# Substitutions in a nanobody designed against UniProt O13800

The target was the protein with UniProt accession O13800.

Target sequence: MNQVTQFSGNSANLMLYWILKSYYSRFDRIMWIDTLGTFNPAALPLPCLEKTMLVRSFDAQGLKDAVDELESNLKSSEDQAYALCIDSFSNPIGLLMAQGNISFAHAFMMTLGRKCRILTRKFRLAVYLSTSLVYIKQLHLSKPALGNSWPFCLDHSYILEDQQHNKCLVHCNQSRKDLLGCSQLFLLLKGSFTHEYLTIDFYNGTPVSVSSKLHVSPSLYHSSTLNSPS

Starting nanobody, numbered sequentially rather than by an antibody scheme: DVQLVESGGGLVQPGGSLRLSCAASGRTFSSYAVGWFRQAPGKEREFIGAISGSGGSTYYAVSEKGRFTISRDNSKNTLYLQMNSLRPEDTAVYYCAAKEYFTAVSWSDYDYWGQGTLVTVSS

Predicted complex (target, then binder):
Amino acid sequence: MNQVTQFSGNSANLMLYWILKSYYSRFDRIMWIDTLGTFNPAALPLPCLEKTMLVRSFDAQGLKDAVDELESNLKSSEDQAYALCIDSFSNPIGLLMAQGNISFAHAFMMTLGRKCRILTRKFRLAVYLSTSLVYIKQLHLSKPALGNSWPFCLDHSYILEDQQHNKCLVHCNQSRKDLLGCSQLFLLLKGSFTHEYLTIDFYNGTPVSVSSKLHVSPSLYHSSTLNSPS
Amino acid sequence: DVQLVESGGGLVQPGGSLRLSCAASGRTFSSYAVGWFRQAPGKEREFIGAISGSGGSTYYAVSEKGRFTISRDNSKNTLYLQMNSLRPEDTAVYYCAAKEYFTAVSWSDYDYWGQGTLVTVSS
């Protein structure tokens, strides 16, 4: 069974490209939902593009219609492995909330998120989402958008914090207890590219120590556990 | 029922651009999801992309690396395919197709089809 994974921050879409570039051979089909109009096909190898359906949808209804289309494809091809990438999930939901009926927008969002999670349990489907960060002035801290109920739709959540010199610090924000194994995350940088590897073990939904040379910032996410002392 | 007629095909040089049109007649065009397919000689019919009845979402096979754009004009009952940076391997008969329900189970289960328009990309 595959999982629902969120990446949050200005560089979150780079993680979606990195995941597909690294793992597209594990999938028979890929759906990429582009809600910003920013999809860059040059970021992916041709064999990956050949199995990718691009959906351009700029509102919440279009996002839902694309997920419904994916569900229909999953039902007709149950032995095939799928990846769903949504860049960005938060933009069309935020636009819906801005239209004034926040209760409707929240219910719409939660229904769609639950559907994505149910589909990953029923079918061979991995879901990767990008979302924006919102700044909390009282805490001097950024957290993922979409409010406090949204994380219940996720198996994993990572926050990308932009750093000096085009580096990003990757924080594990959430990992579900029922997940097995561990994943390697790569620190991605905008523009000029310098690799620094973070290994985050997700046993029982708790991140473990990480080796890194990045400056440590105090945060609600225990950033000292992401930057091992040396 | 809806009837579909493609137009705009022809001979174009590599690197060129071409815009195909699909005129719809019959039932209300805006109630259909509509799409473009192509079939090269000796090959199976290939999905290019589709657009919802509302026009809110467009779907593309990305193997052409974003060279093609689908749009619709419901006031003219017309579907369009803009093709840029054309290559000899784009030579095919291009078909438009329509489906009454937006949720296609696959990229091939369309109910109504046009007769096709030939595009030849050659120097």

All structures and outcomes below were predicted computationally, and none has been tested in the laboratory.

## Round 1: A61T+W107Y

The binder's framework Ala61 grazed target Thr52, while Trp107 in CDR3 rested against target Arg29 and Met53. Replacing them with threonine and tyrosine gave a probable predicted loss, and the starting design remained the incumbent. The variant could not be placed reliably on the target, so no contacts explained the result.

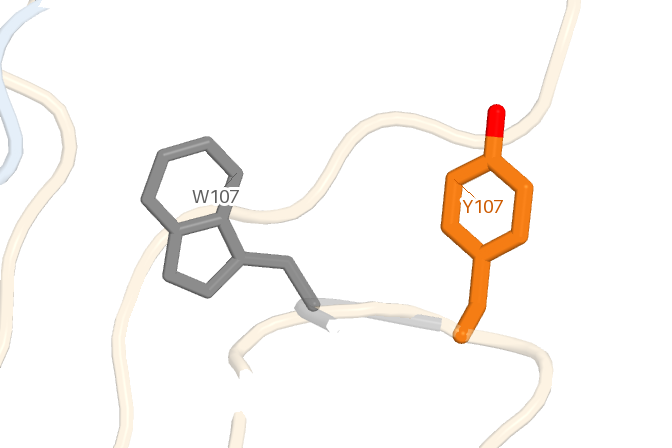
W107Y, with the old binder overlaid on the new pose, the old side chain gray and the new one orange; target residues, blue in other close-ups, are too distant to appear. Only one of the repeated predictions is pictured each time, with dashes for its possible hydrogen bonds; only those that persist from model to model count as bonds in the text.

## Round 2: V105I+W107Y+S108E

Three CDR3 residues changed: Val105, which brushed target Glu69 and Asn73; Trp107, which lay on target Arg29 and Met53; and Ser108, which had no stable contact. Computed binding stayed about level, and the incumbent was kept. Ile105 reached target Met53, while Tyr107 and Glu108 held no lasting contacts. New interactions from binder Ser54 and Phe102 may have helped offset the missing tryptophan.

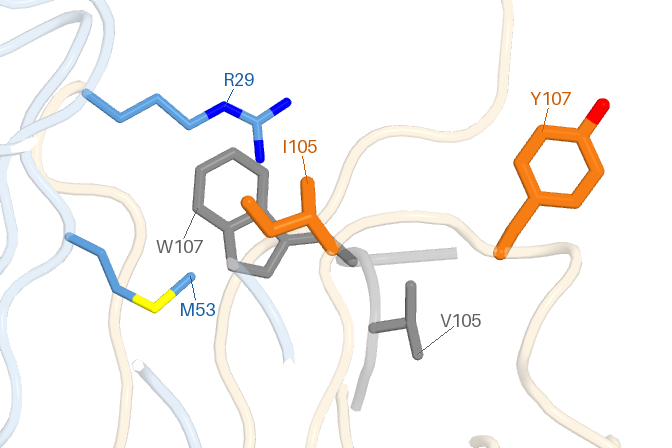
W107Y and V105I near target Arg29 and Met53, with the old binder overlaid on the new pose.

## Round 3: G53S+T58E+W107Y

In CDR2, Gly53 had no stable contact, and Thr58 shared a backbone hydrogen bond with target Arg56. Both were substituted along with Trp107, the neighbor of target Arg29 and Met53. The variant outperformed the incumbent in silico and replaced it.

Glu58 kept the backbone bond and leaned on target Phe58, whereas Ser53 and Tyr107 made no persistent contact. Binder Gly56 gained a backbone bond to target Phe58, and binder Tyr60 met target Arg56. An acid beside that arginine plausibly helped, although the three substitutions were not separated.

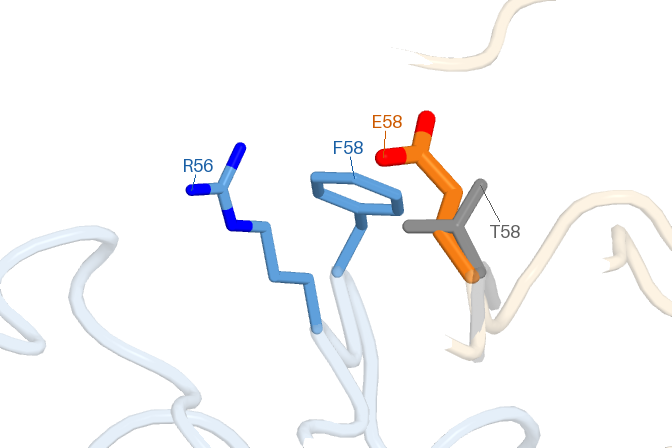
T58E beside target Arg56 and Phe58.

## Round 4: S52T

Ser52 in CDR2, which had no regular target partner, became threonine. A slight predicted gain made this the incumbent. Thr52 also lacked a partner, and binder Ala104 lost its backbone hydrogen bond to target Glu69, so the contacts did not account for the gain.

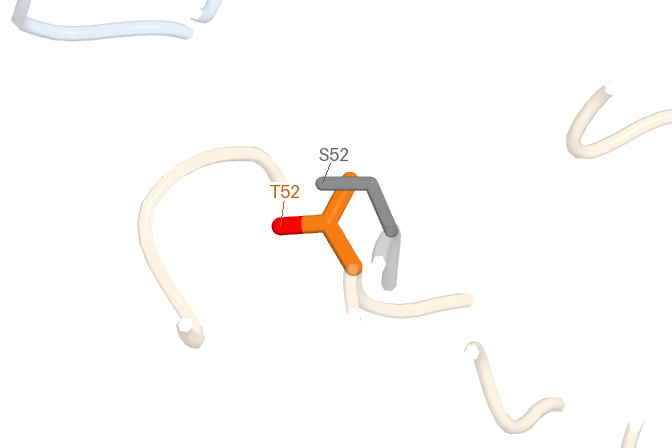
S52T, with no target residue near enough to draw.

## Round 5: T52S+S53G+E58Y

Binder Thr52 and Ser53, neither in stable contact, reverted to their starting identities. Tyrosine replaced Glu58, which now held target Arg56 by both a backbone bond and a salt bridge. Computed binding went down, and the variant was dropped.

Tyr58 preserved the backbone bond and lay against target Phe58, while Ser52 grazed target Asp65. Losing the charge pair was a likely cost, apparently not repaid by new contacts from binder Ser54, Ser63 and Phe102, though the reversions may also have mattered.

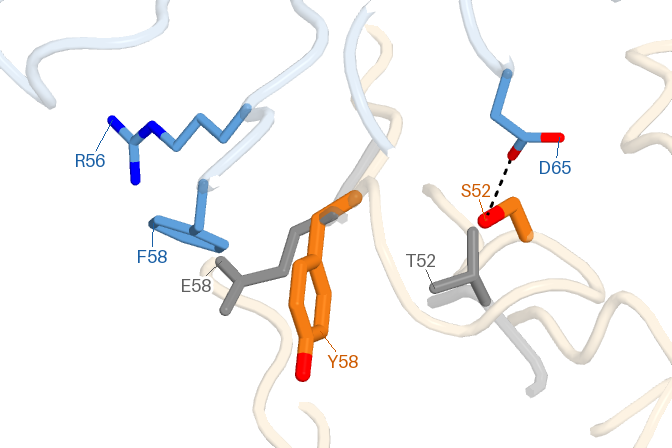
E58Y and T52S with target Arg56, Phe58 and Asp65.

## Round 6: G56N

Asparagine replaced CDR2 Gly56, which skimmed target Arg56, Ser57 and Phe58. The result was a predicted gain and a new incumbent. Asn56 formed a backbone hydrogen bond with target Phe58, and both touched and hydrogen-bonded to target Asp59. Its amide probably supplied a polar partner for this acidic loop that glycine could not offer.

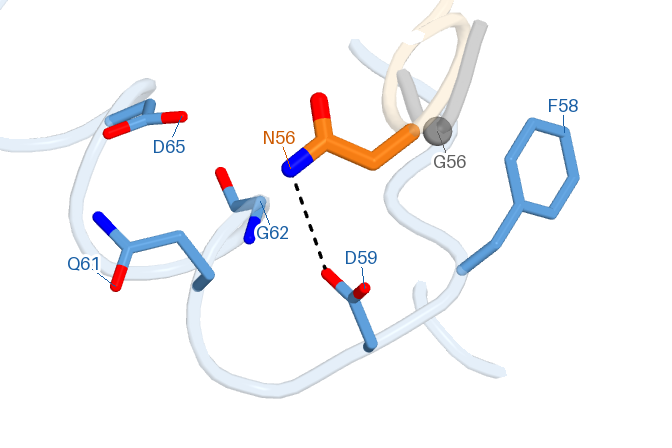
G56N among target Phe58, Asp59, Gln61, Gly62 and Asp65.

## Round 7: E58Y

Binder Glu58, which touched target Phe58 and made a backbone bond and salt bridge with target Arg56, was now substituted alone. Computed binding went down sharply, and glutamate was retained.

Tyr58 kept the backbone bond and the Phe58 contact, but its neutral ring could not form the salt bridge. Binder Tyr60 and Lys65 also lost their packing against target Leu54 and Leu49, respectively. The comparison suggested that negative charge mattered more here than aromatic surface.

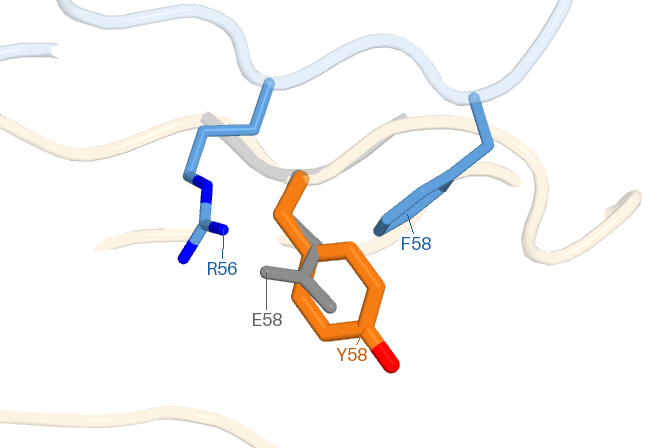
E58Y beside target Arg56 and Phe58.

## Round 8: Y59F+K65Y

CDR2 Tyr59 lay on target Met53 and Val55, and framework Lys65 on target Leu49. Substituting both left computed binding essentially unchanged, so the incumbent stood. Phe59 added target Ala66 and Glu69, while Tyr65 shifted to target Phe39, Leu54 and Arg56. Binder Tyr60 lost its packing against Leu54, suggesting that contacts had merely been traded.

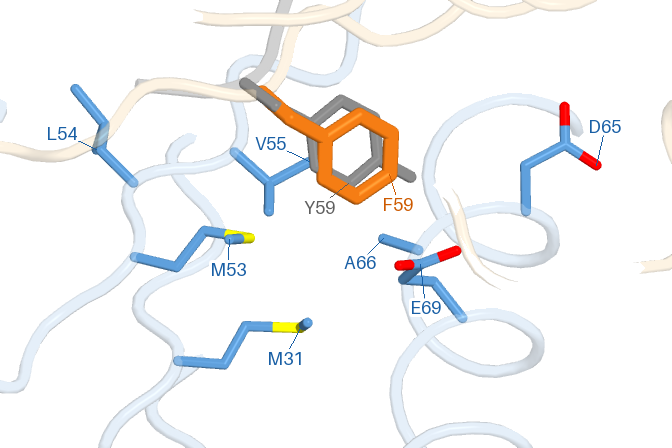
Y59F with target residues including Met53, Val55, Ala66 and Glu69.

## Round 9: A104L

Leucine replaced CDR3 Ala104, which lightly touched target Glu69. The variant roughly matched the incumbent in silico and was not adopted. Leu104 and binder Ser106 engaged Glu69, and binder Tyr107 reached target Arg29. Why these extra contacts brought no benefit was unclear.

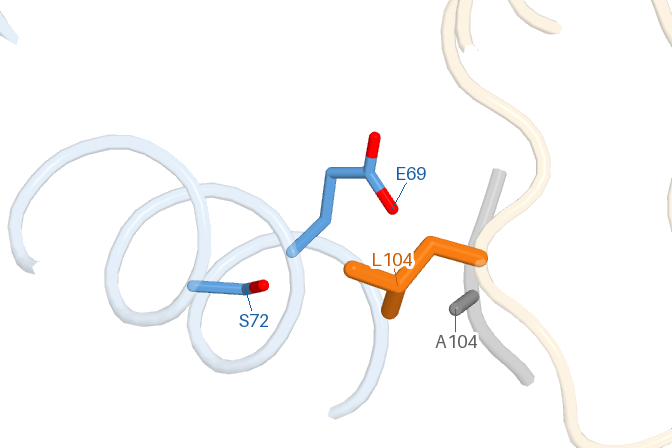
A104L near target Glu69 and Ser72.

## Round 10: Y59F+K65W+S106Y

This round altered binder Tyr59, on target Met53 and Val55; Lys65, on target Leu49; and CDR3 Ser106, at the edge of target Glu69. The combination underperformed in silico and was set aside.

Phe59 again added target Ala66 and Glu69, Trp65 met target Pro41 and Leu54, and Tyr106 hydrogen-bonded to target Arg29. Binder Tyr60 again lost its packing against Leu54. The larger rings may have disturbed the existing fit, but none could be blamed individually.

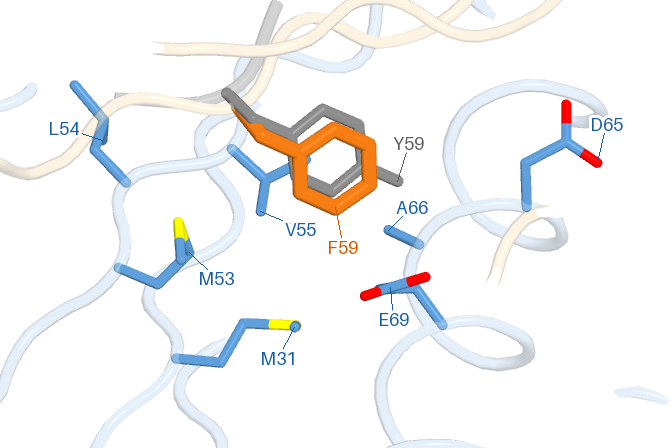
Y59F amid target residues including Met53, Leu54, Val55 and Glu69.

## Round 11: F102T

CDR3 Phe102, without a stable target contact in the incumbent, became threonine. Computed binding went up slightly, and the substitution was carried forward. Thr102 made no lasting contact either, leaving the gain unexplained by the interface.

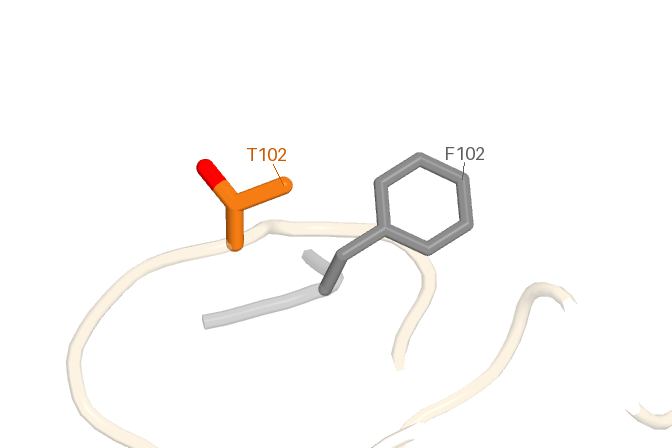
F102T, with no target residue within drawing distance.

## Round 12: S106Y

Binder Ser106 now hydrogen-bonded to target Glu69 through both backbone and side chain. Exchanging it for tyrosine produced a predicted loss, so serine stayed. Tyr106 instead rested on target Met31 and Met53 and bonded to target Asn73. The small hydroxyl residue probably suited Glu69 in a way that these new contacts could not replace.

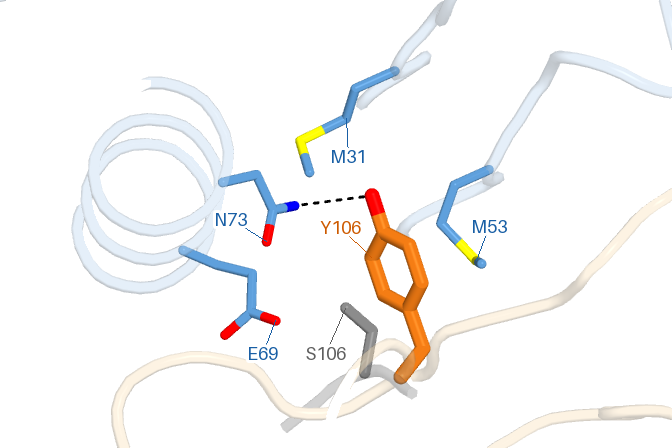
S106Y with target Met31, Met53, Glu69 and Asn73.

## Round 13: S57T+K65W+T103R

The substituted binder residues were CDR2 Ser57, hydrogen-bonded to the target's own Ser57; Lys65, now only brushing target Pro41, Leu46 and Leu49; and CDR3 Thr103, grazing target Glu69. Computed binding went down, and the incumbent held.

Thr57 kept the hydrogen bond, Trp65 covered target Pro41, Leu54 and Arg56, and Arg103 scarcely reached the target. Binder Tyr60 lost its packing against Leu54, one possible cost among three simultaneous changes.

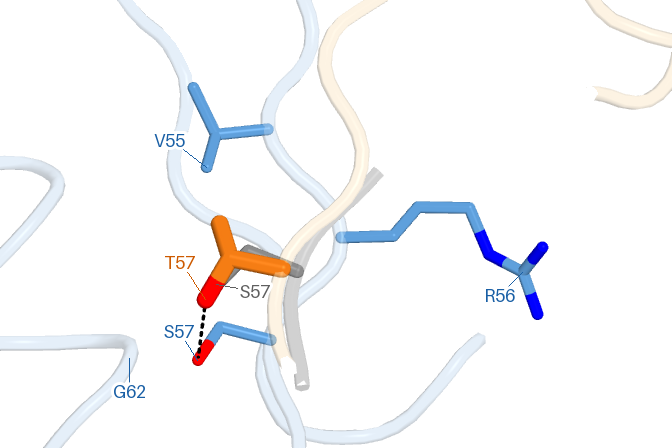
S57T near target Val55, Arg56, Ser57 and Gly62.

## Round 14: S57T+K65Y+A104L

Binder Ser57, bonded to target Ser57, changed together with the loosely engaged Lys65 and with Ala104, which skimmed target Glu69 and Ser72. This variant underperformed the incumbent in silico and was discarded.

Thr57 retained its bond, Tyr65 lay on target Leu46 and Leu49, and Leu104 engaged Glu69 and Ser72. However, binder Val62 left Leu49 and binder Ser106 lost its backbone bond to Glu69, which may have outweighed the additions.

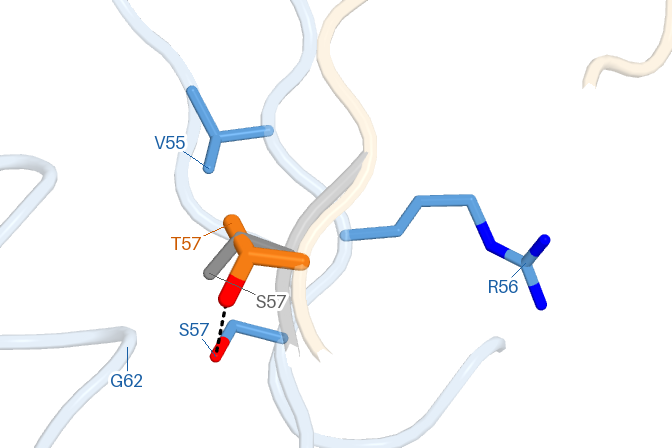
S57T alongside target Val55, Arg56, Ser57 and Gly62.

## Round 15: S57T

Threonine alone replaced binder Ser57, the hydrogen-bond partner of target Ser57. A predicted loss followed, leaving the incumbent in place. Thr57 bonded instead to the backbone of target Gly62, and binder Ser106 lost its backbone bond to target Glu69. The added methyl group may have fitted poorly, since the two preceding variants had underperformed even with the bond to target Ser57 intact.

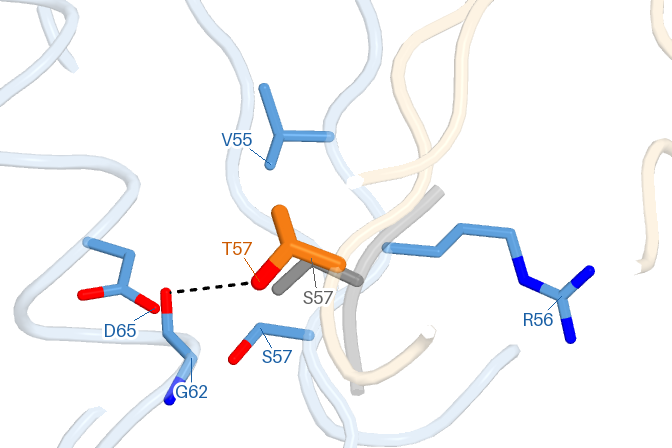
S57T with target Val55, Arg56, Ser57, Gly62 and Asp65.

## Round 16: S57T+K65Y+T103R

Binder Ser57, paired with target Ser57, was substituted alongside Lys65, near target Pro41, Leu46 and Leu49, and Thr103, near target Glu69. Computed binding went down, and none of the three was kept.

Tyr65 contacted target Phe39, Pro41, Leu54 and Arg56. Arg103 formed salt bridges with target Asp65 and Asp68 but approached the like-charged target Lys64. Thr57 lost its hydrogen bond, and its cost in isolation made it a plausible contributor here.

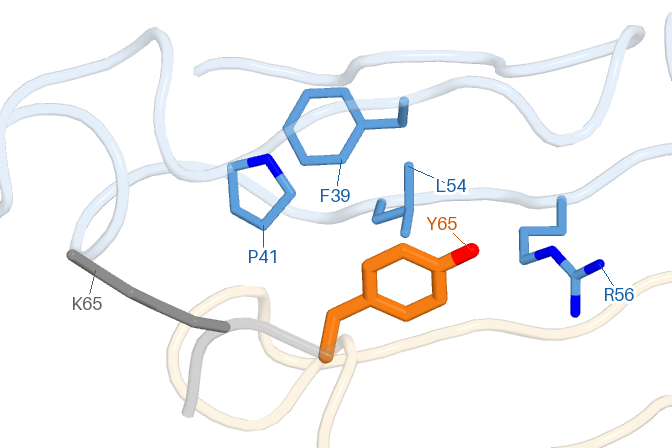
K65Y with target Phe39, Pro41, Leu54 and Arg56, with the old binder overlaid on the new pose.

## S52T+G53S+G56N+T58E+F102T+W107Y

The best design was the incumbent from round 11. It showed a large predicted gain over the start, and its interface was modelled with confidence.

Final sequence: DVQLVESGGGLVQPGGSLRLSCAASGRTFSSYAVGWFRQAPGKEREFIGAITSSGNSEYYAVSEKGRFTISRDNSKNTLYLQMNSLRPEDTAVYYCAAKEYTTAVSYSDYDYWGQGTLVTVSS

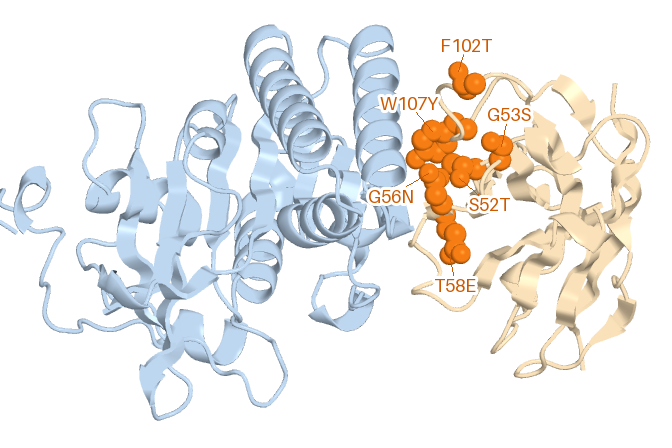
The whole final complex, with the target pale blue, the binder pale orange and side chains that differ from the start as orange spheres.

The predictions favored an interface carried by CDR2 and the adjacent framework, with binder positions 58 and 60 bonded backbone to backbone with target strand residues Arg56 and Leu54. The best-supported side chains were an acidic Glu58 for target Arg56, a polar Asn56 for target Asp59, an unbranched Ser57 for target Ser57 and, in CDR3, a small Ser106 for target Glu69. Binder Phe47, Tyr59, Tyr60, Val62 and Tyr107 supplied aromatic or aliphatic cover for target Leu49, Met53, Leu54 and Val55, although none was varied alone.

The predictions disfavored tyrosine at binder positions 58 and 106 and threonine at 57. Aromatic residues at 65 and arginine at 103, tried only in combinations, never accompanied a gain. Overall, they favored keeping the salt bridge and well-placed hydrogen bonds over adding bulk for more contact.